# Mutational analysis of a minibinder against a bacterial tRNA-specific adenosine deaminase

Target, bacterial tRNA-specific adenosine deaminase: MAKWPVSPPMQRALELARAAAAVGEVPVGAVVTRGGAVVGEGHNLTRSTSDPTAHAEIVAIRRAAEALGDERLTGCDLHVTLEPCAMCAGAIAHARIARLYYGAPDPKGGAVDHGARVFAHPQCLHVPQVYPGMGEGEAAQLLRGFFAERR

Starting 70-residue minibinder: QNIIMYQKGDKYYFEIGDNLVLIVDRKTKKAYVKEKNSSKVEELSKRERHIVRPYVSGASSEASEILLSQ

Folding the sequences together gives this model.
Amino acid sequence: MAKWPVSPPMQRALELARAAAAVGEVPVGAVVTRGGAVVGEGHNLTRSTSDPTAHAEIVAIRRAAEALGDERLTGCDLHVTLEPCAMCAGAIAHARIARLYYGAPDPKGGAVDHGARVFAHPQCLHVPQVYPGMGEGEAAQLLRGFFAERR
Amino acid sequence: QNIIMYQKGDKYYFEIGDNLVLIVDRKTKKAYVKEKNSSKVEELSKRERHIVRPYVSGASSEASEILLSQ
Repeated sequence: MAKWPVSPPMQRALELARAAAAVGEVPVGAVVTRGGAVVGEGHNLTRSTSDPTAHAEIVAIRRAAEALGDERLTGCDLHVTLEPCAMCAGAIAHARIARLYYGAPDPKGGAVDHGARVFAHPQCLHVPQVYPGMGEGEAAQLLRGFFAERR
Repeated sequence: QNIIMYQKGDKYYFEIGDNLVLIVDRKTKKAYVKEKNSSKVEELSKRERHIVRPYVSGASSEASEILLSQ
């Protein structure tokens, strides 16, 4: 059985997650691509900007929308190192992201395959295809190391 | 990740990492994976095509479109 190495966009998301850790942010990174090109990217900025909504996914989505000049990110892929929370899952749906790739599962705070399962809700009118597990080990290790250091 | 692309006949080949080769057939619109040193070739399901698309989309838009079409 083939084991998939970390894809180029997820490798970039992991680089961004490491950058977040280096400045004391929770190490989550996100990349939006269209046709293989990165059109928006970011990492967690909640502490740096005093903005509780500045999760990696939100930052990347906003930057992609600005770069494309379009509120609808139709045909775009989102690559994020951690399972999106309910807020970000809602933002992903509003952005009309076609495909979501996420790394590590988040049973406590994730809302895609755990918790609220936002995309399964009948009020969620646009649902991406979801592909978990890309770079999961590396993403989980980074989060574990970050929180261990803060004890 | 090292991704090396080459074409032979009707097929695109993507060497992914140290040991995987992704094969996209332009004629049949099917995709396959093998280990580099193995003769065992496995056809990718539709879900697997979407999982592997990020490896190829920066190198070949044609291969990327093929992976989504099936």

All structures and binding changes reported here were computed, and none was measured in the laboratory.

## 1. Ser57 to Ala

Predicted binding strength for the Ser57 to Ala variant was level with the starting design, which remained the parent. Both side chains at this binder loop position only grazed target Gly35 and Gly36, suggesting that the hydroxyl contributed little.

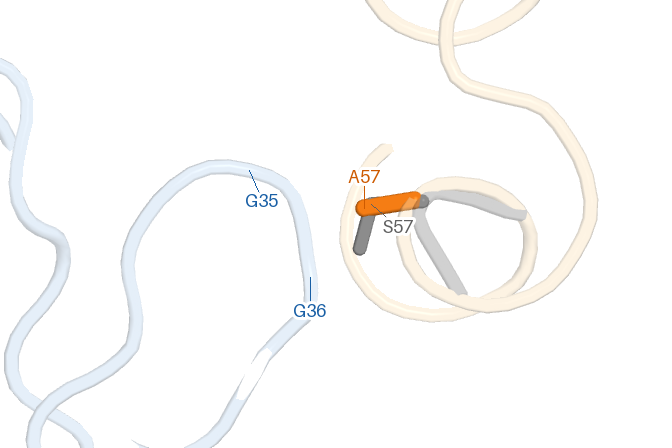
Ser57 to Ala beside target Gly35 and Gly36, with the old side chain gray, the new one orange and target residues blue. These views use one predicted model apiece and draw its polar contacts as dashes; the text follows the consensus of the predictions, so the two can differ.

## 2. Val52 to Leu, Tyr55 to Gln and Leu68 to Arg

Together, Val52 to Leu, Tyr55 to Gln and Leu68 to Arg appeared not to matter for predicted binding and were not kept. In the binder's first helix, Leu52 still packed against target Trp4. Gln55 retained tyrosine's contact with target Ser7 and its hydrogen bond to the Pro5 backbone, but lost the packing against Trp4 and Pro5. Arg68 gave up leucine's contact with target Arg99.

Binder His50 and Arg53 also lost polar contacts, perhaps offset by new packing of binder Leu20 on target Pro5 and binder Glu48 on target Trp4.

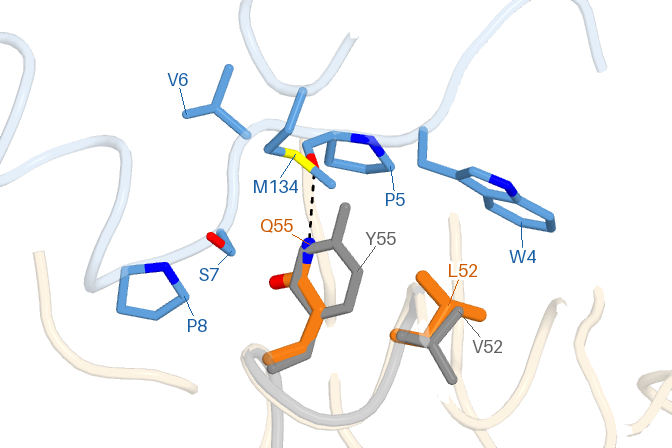
Tyr55 to Gln and Val52 to Leu near target Trp4, Pro5 and Ser7.

## 3. His50 to Arg

Once His50 was changed to Arg, predicted affinity fell, and the mutation was discarded. From the first helix, histidine had hydrogen-bonded to target Gln129 and Tyr131, packed against Tyr131 and bonded through its backbone to Tyr101. The variant could not be placed reliably on the target. A long, flexible cation may be unable to reproduce the geometry of the compact ring.

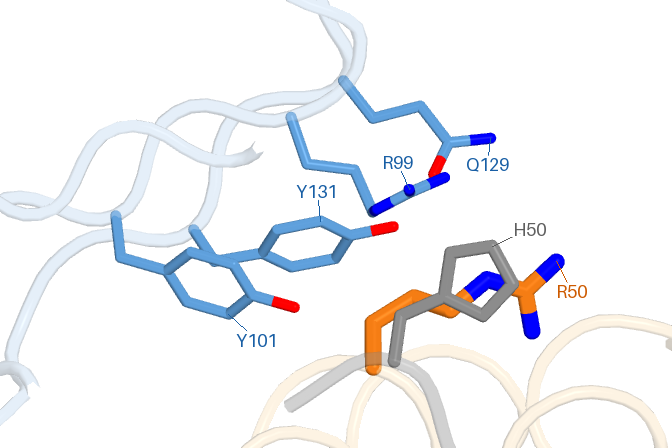
His50 to Arg with target Tyr101, Gln129 and Tyr131.

## 4. Leu20 to Asn, Glu35 to Leu and Arg53 to Glu

The design combining Leu20 to Asn, Glu35 to Leu and Arg53 to Glu was predicted to bind more weakly than the parent and was dropped. Its binding mode was uncertain. Binder strand residue Leu20 had packed against target Ala2 and Trp4, while Glu35, on the next strand, had no stable contact. Arg53 had formed a salt bridge with target Asp77, which glutamate might repel, but the individual effects could not be separated.

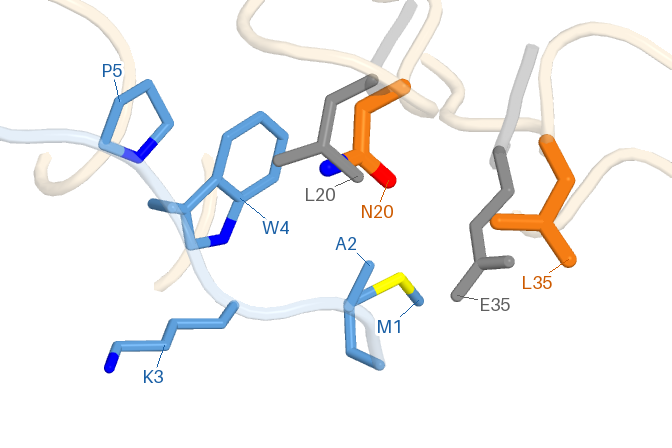
Leu20 to Asn and Glu35 to Leu near target Ala2, Trp4 and Pro5.

## 5. Arg53 to Tyr

Arg53 to Tyr appeared to help predicted binding, and this design became the parent. Arginine in the first helix had paired with target Asp77 but also lay close to the like charge of target Arg99. Tyrosine made only light contact with these two residues, Gly35 and Tyr101. Relief of the repulsion may have outweighed the lost salt bridge.

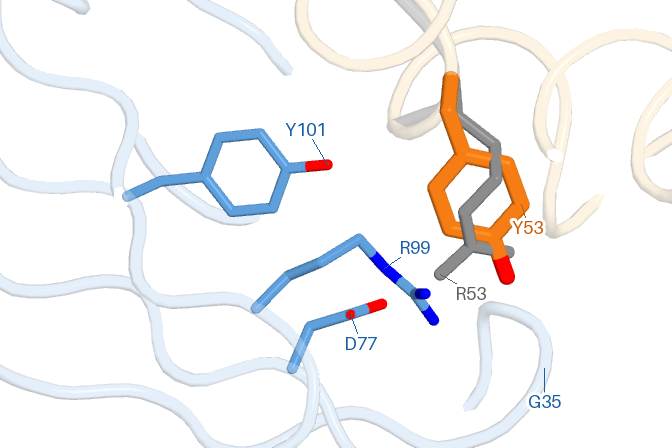
Arg53 to Tyr among target Gly35, Asp77, Arg99 and Tyr101.

## 6. Pro54 to Asp

With Pro54 changed to Asp, expected affinity was far lower, and the parent was retained. The proline, also in the first helix, had packed against target Pro9, His79 and Tyr101. No dependable complex was obtained for the variant, possibly because a carboxylate is costly to bury among these rings.

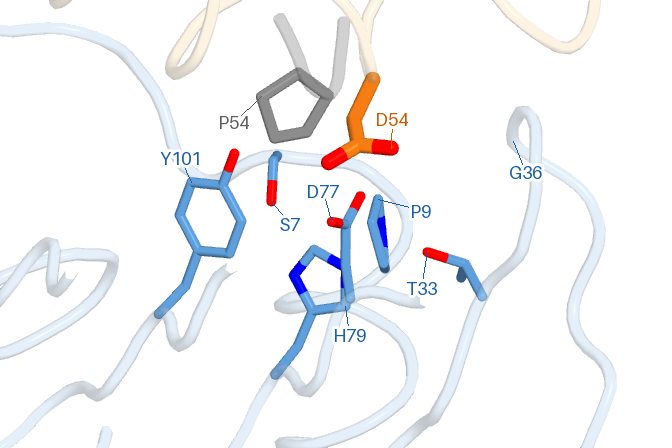
Pro54 to Asp facing target Pro9, His79 and Tyr101.

## 7. Leu20 to Phe, Ile51 to Leu and Leu68 to Tyr

Modelled binding for the variant with Leu20 to Phe, Ile51 to Leu and Leu68 to Tyr was far weaker than for the parent, and it was set aside. The original residues had packed against target Trp4, Tyr131 and Arg99, respectively. Reshaping them together may have spoiled the fit, but the variant's position was too uncertain to show how.

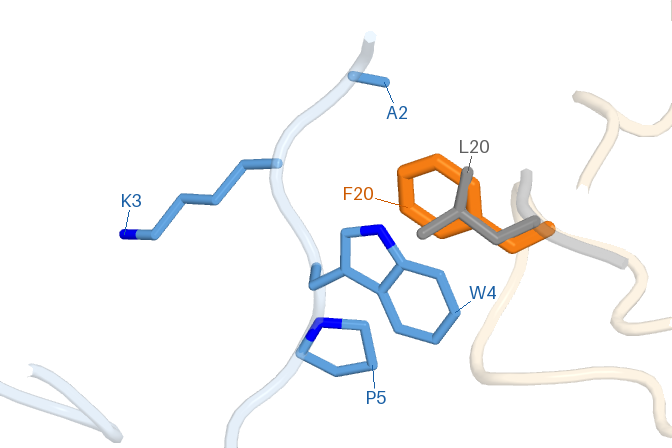
Leu20 to Phe near target Trp4 and Pro5.

## 8. Pro54 to Val

Pro54 to Val made little difference to predicted binding and was not adopted. Valine kept the contact with target Tyr101 and exchanged Pro9 and His79 for Ser7. Nearby, binder Tyr53 gained a hydrogen bond to target Asp77, and binder Ile51 packed against target Trp4 as Tyr55 lost that contact. Set against the aspartate result, this suggested that small size and nonpolar character mattered more than the proline ring itself.

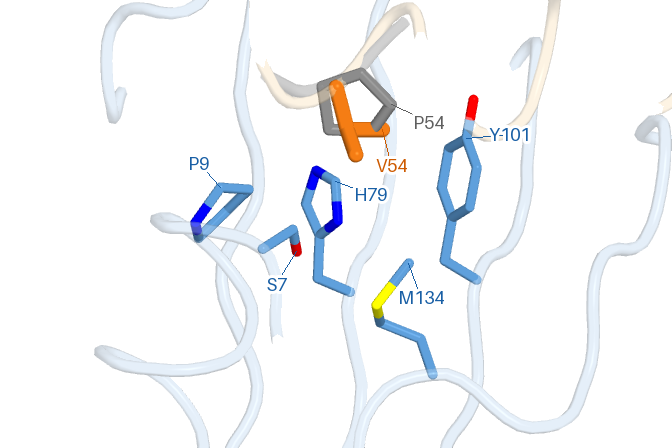
Pro54 to Val with target Ser7, Pro9, His79 and Tyr101.

## 9. Tyr55 to Lys

After Tyr55 was changed to Lys, predicted affinity dropped sharply, and the mutation was rejected. Lysine kept the hydrogen bond to the target Pro5 backbone and the packing against Pro5 and Ser7, but lost Trp4, Pro8 and Met134. Binder Ile51 gained contact with target Met134, while binder Pro54 lost target Pro9. Because neutral glutamine had also shed packing in design 2 without a net penalty, a positive charge in this largely nonpolar site was a plausible cause.

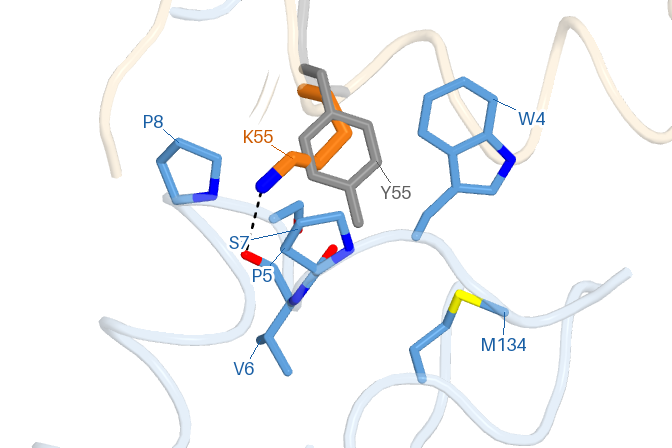
Tyr55 to Lys beside target Trp4, Pro5, Ser7, Pro8 and Met134.

## 10. Tyr53 to Trp

The Tyr53 to Trp variant was computed to bind less strongly than the parent and was not kept. Tryptophan packed against target Asp77, which tyrosine had only brushed. Binder Leu44 and Ile51 gained contact with target Trp4, and Tyr55 lost it. The larger ring may have shifted the helix or crowded a carboxylate that prefers solvent.

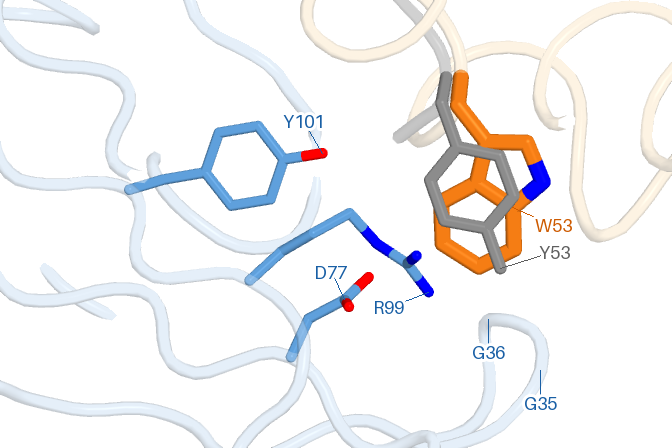
Tyr53 to Trp near target Asp77, Arg99 and Tyr101.

## 11. Gln1 to Phe, Tyr53 to Arg and Ser57 to Gln

Combined, Gln1 to Phe, Tyr53 to Arg and Ser57 to Gln appeared to hurt predicted binding severely, so the parent stood. At the binder's N-terminus, Phe1 packed against target Pro5 as glutamine had, and Gln57 pressed more closely than serine on target Gly36. Arg53 restored both the salt bridge to target Asp77 and the like-charge approach to Arg99, and binder Leu68 lost its contact with Arg99. Design 5 suggested that the reversion contributed, although its share was unresolved.

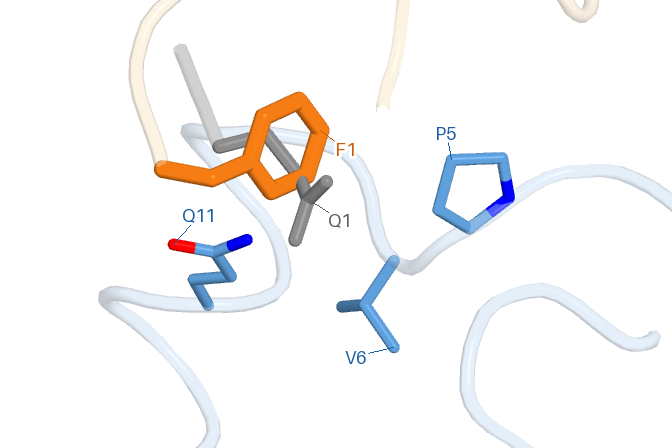
Gln1 to Phe near target Pro5, Val6 and Gln11.

## 12. Leu68 to Trp

Once Leu68 was replaced by Trp, expected affinity was lower, and the mutation was dropped. Both residues packed against target Arg99 from the binder's second helix. Although an indole can stack favorably on arginine, no benefit emerged, and the contacts did not explain the decline.

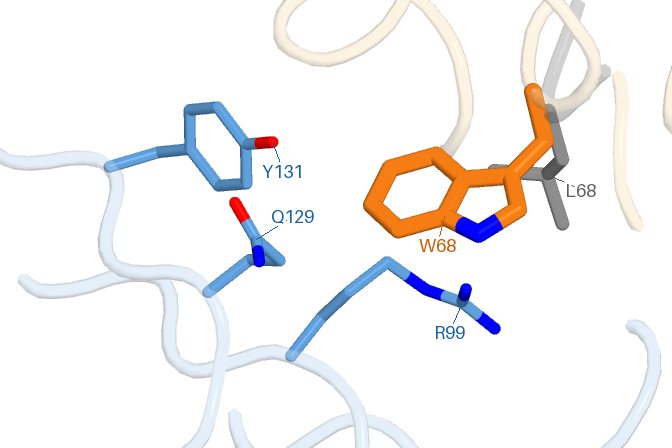
Leu68 to Trp with target Arg99, Gln129 and Tyr131.

## 13. Pro54 to Glu

Predicted binding strength for the Pro54 to Glu variant was far below that of the parent, which was retained. As with aspartate, no reliable binding mode emerged to replace proline's packing against target Pro9, His79 and Tyr101. Given the tolerance of valine, this site appeared to disfavor negative charge at either side-chain length.

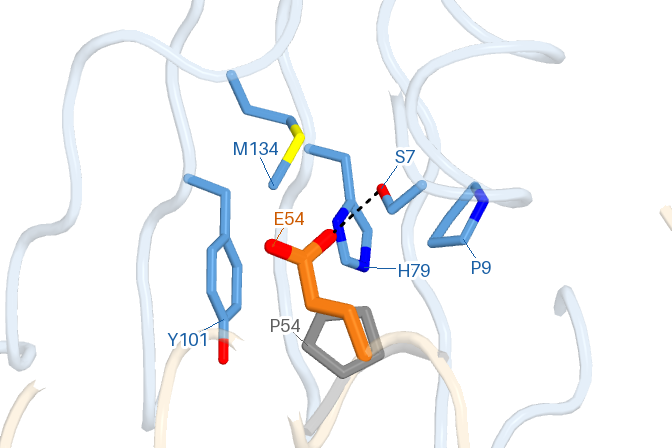
Pro54 to Glu facing target Pro9, His79 and Tyr101.

## 14. Ser57 to Ala

Ser57 to Ala, now tested alongside Tyr53, appeared to help predicted binding and was carried forward. Alanine again only skimmed target Gly35 and Gly36, like serine, so the contacts did not account for the gain. The contrast with design 1 could reflect the changed parent or variability in the predictions.

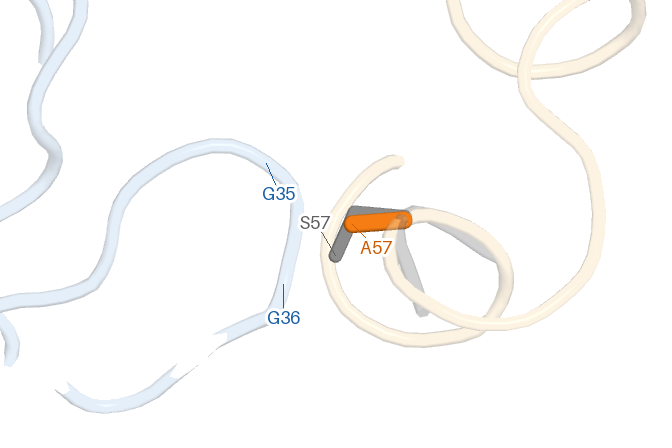
Ser57 to Ala next to target Gly35 and Gly36.

## 15. Ala59 to Leu

With Ala59 changed to Leu, predicted affinity rose, and the design became the parent. Neither side chain at this loop position contacted the target consistently, and the only other change was that binder Gln1 lost its packing against target Gln11. Any benefit was presumably indirect, perhaps through the shape of the loop.

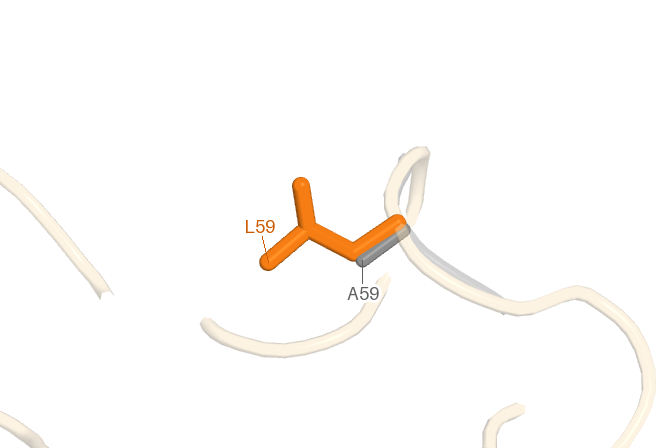
Ala59 to Leu, with no target residue near enough to be shown.

## 16. Leu20 to Glu

Modelled binding for the Leu20 to Glu variant was about equal to that of the parent, and leucine was kept. Glutamate preserved the packing against target Trp4 and added a hydrogen bond to it. Binder Ile16 also gained contact with Trp4, and binder Glu48 and Val52 with target Met1. The cost of partly desolvating a charge may have cancelled these additions.

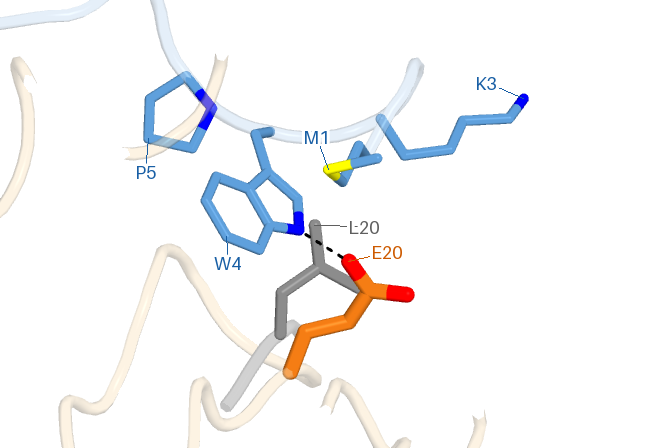
Leu20 to Glu beside target Met1, Trp4 and Pro5.

## 17. Leu44 to Ile, Lys46 to Glu and Tyr55 to His

Leu44 to Ile, Lys46 to Glu and Tyr55 to His jointly appeared to help predicted binding, and all were carried forward. Loop residue 44 lost its marginal contact with target Trp4, and helix residue 46 had no stable contact before or after. His55 kept the hydrogen bond to the target Pro5 backbone and the packing against Pro5, Ser7 and Pro8, but gave up Trp4.

Binder Ile16 and Leu22 now packed against target Trp4 and binder Val33 against target Ala2, while binder Ile3 lost target Pro8. The target's N-terminal segment may have settled better against the binder's strands, but no single mutation could be credited.

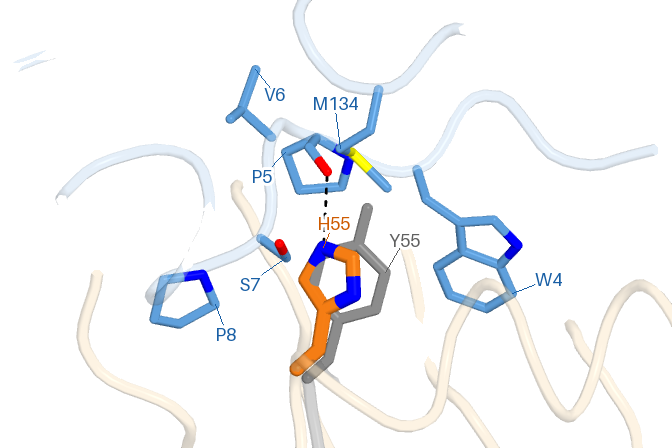
Tyr55 to His with target Trp4, Pro5, Ser7 and Pro8.

## 18. Arg47 to Lys

After Arg47 was changed to Lys, expected affinity was essentially unchanged, and the parent was retained. Lysine, in the first helix, still packed against target Tyr131. It lost arginine's hydrogen bond to the target Val130 backbone but gained packing against Met1, which may have compensated.

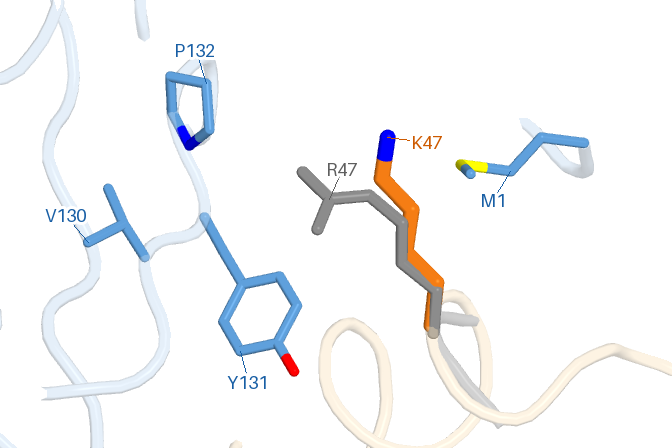
Arg47 to Lys near target Met1, Val130 and Tyr131.

## Final design and interface preferences

The best design overall was design 17: QNIIMYQKGDKYYFEIGDNLVLIVDRKTKKAYVKEKNSSKVEEISERERHIVYPHVAGLSSEASEILLSQ

It carried Leu44 to Ile, Lys46 to Glu, Arg53 to Tyr, Tyr55 to His, Ser57 to Ala and Ala59 to Leu. It was predicted to bind far better than the starting design, with a confidently modelled interface.

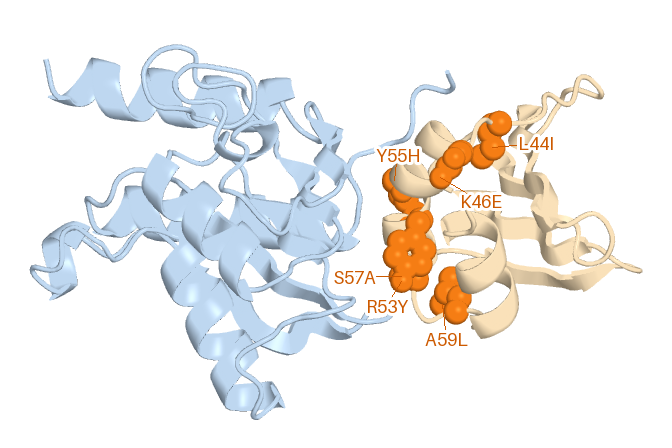
The final complex, with the target pale blue, the binder pale orange and side chains that differ from the start as orange spheres.

The predictions favored a largely nonpolar cradle for target Trp4, formed by binder Ile16, Leu20, Leu22, Val33 and Val52, with Glu48 adding hydrogen bonds to Trp4 and the Ala2 backbone. Along the target's strands, they favored His50 for bonding to Tyr101, Gln129 and Tyr131, a long side chain such as Arg or Lys at binder position 47, and aliphatic packing of Ile51 on Tyr131 and Leu68 on Arg99.

Binder position 54 was best served by a small nonpolar residue, and position 55 by a neutral one able to hydrogen-bond to the target Pro5 backbone. Tyrosine was preferred at position 53, between target Asp77 and Arg99. In the following loop, Gly58 bonded backbone to backbone with target Gly35, and Ala57 and Leu59 were favored for reasons the contacts did not reveal. The predictions argued against acidic residues at binder position 54, lysine at 55, arginine at 50 or 53, and tryptophan at 53 or 68.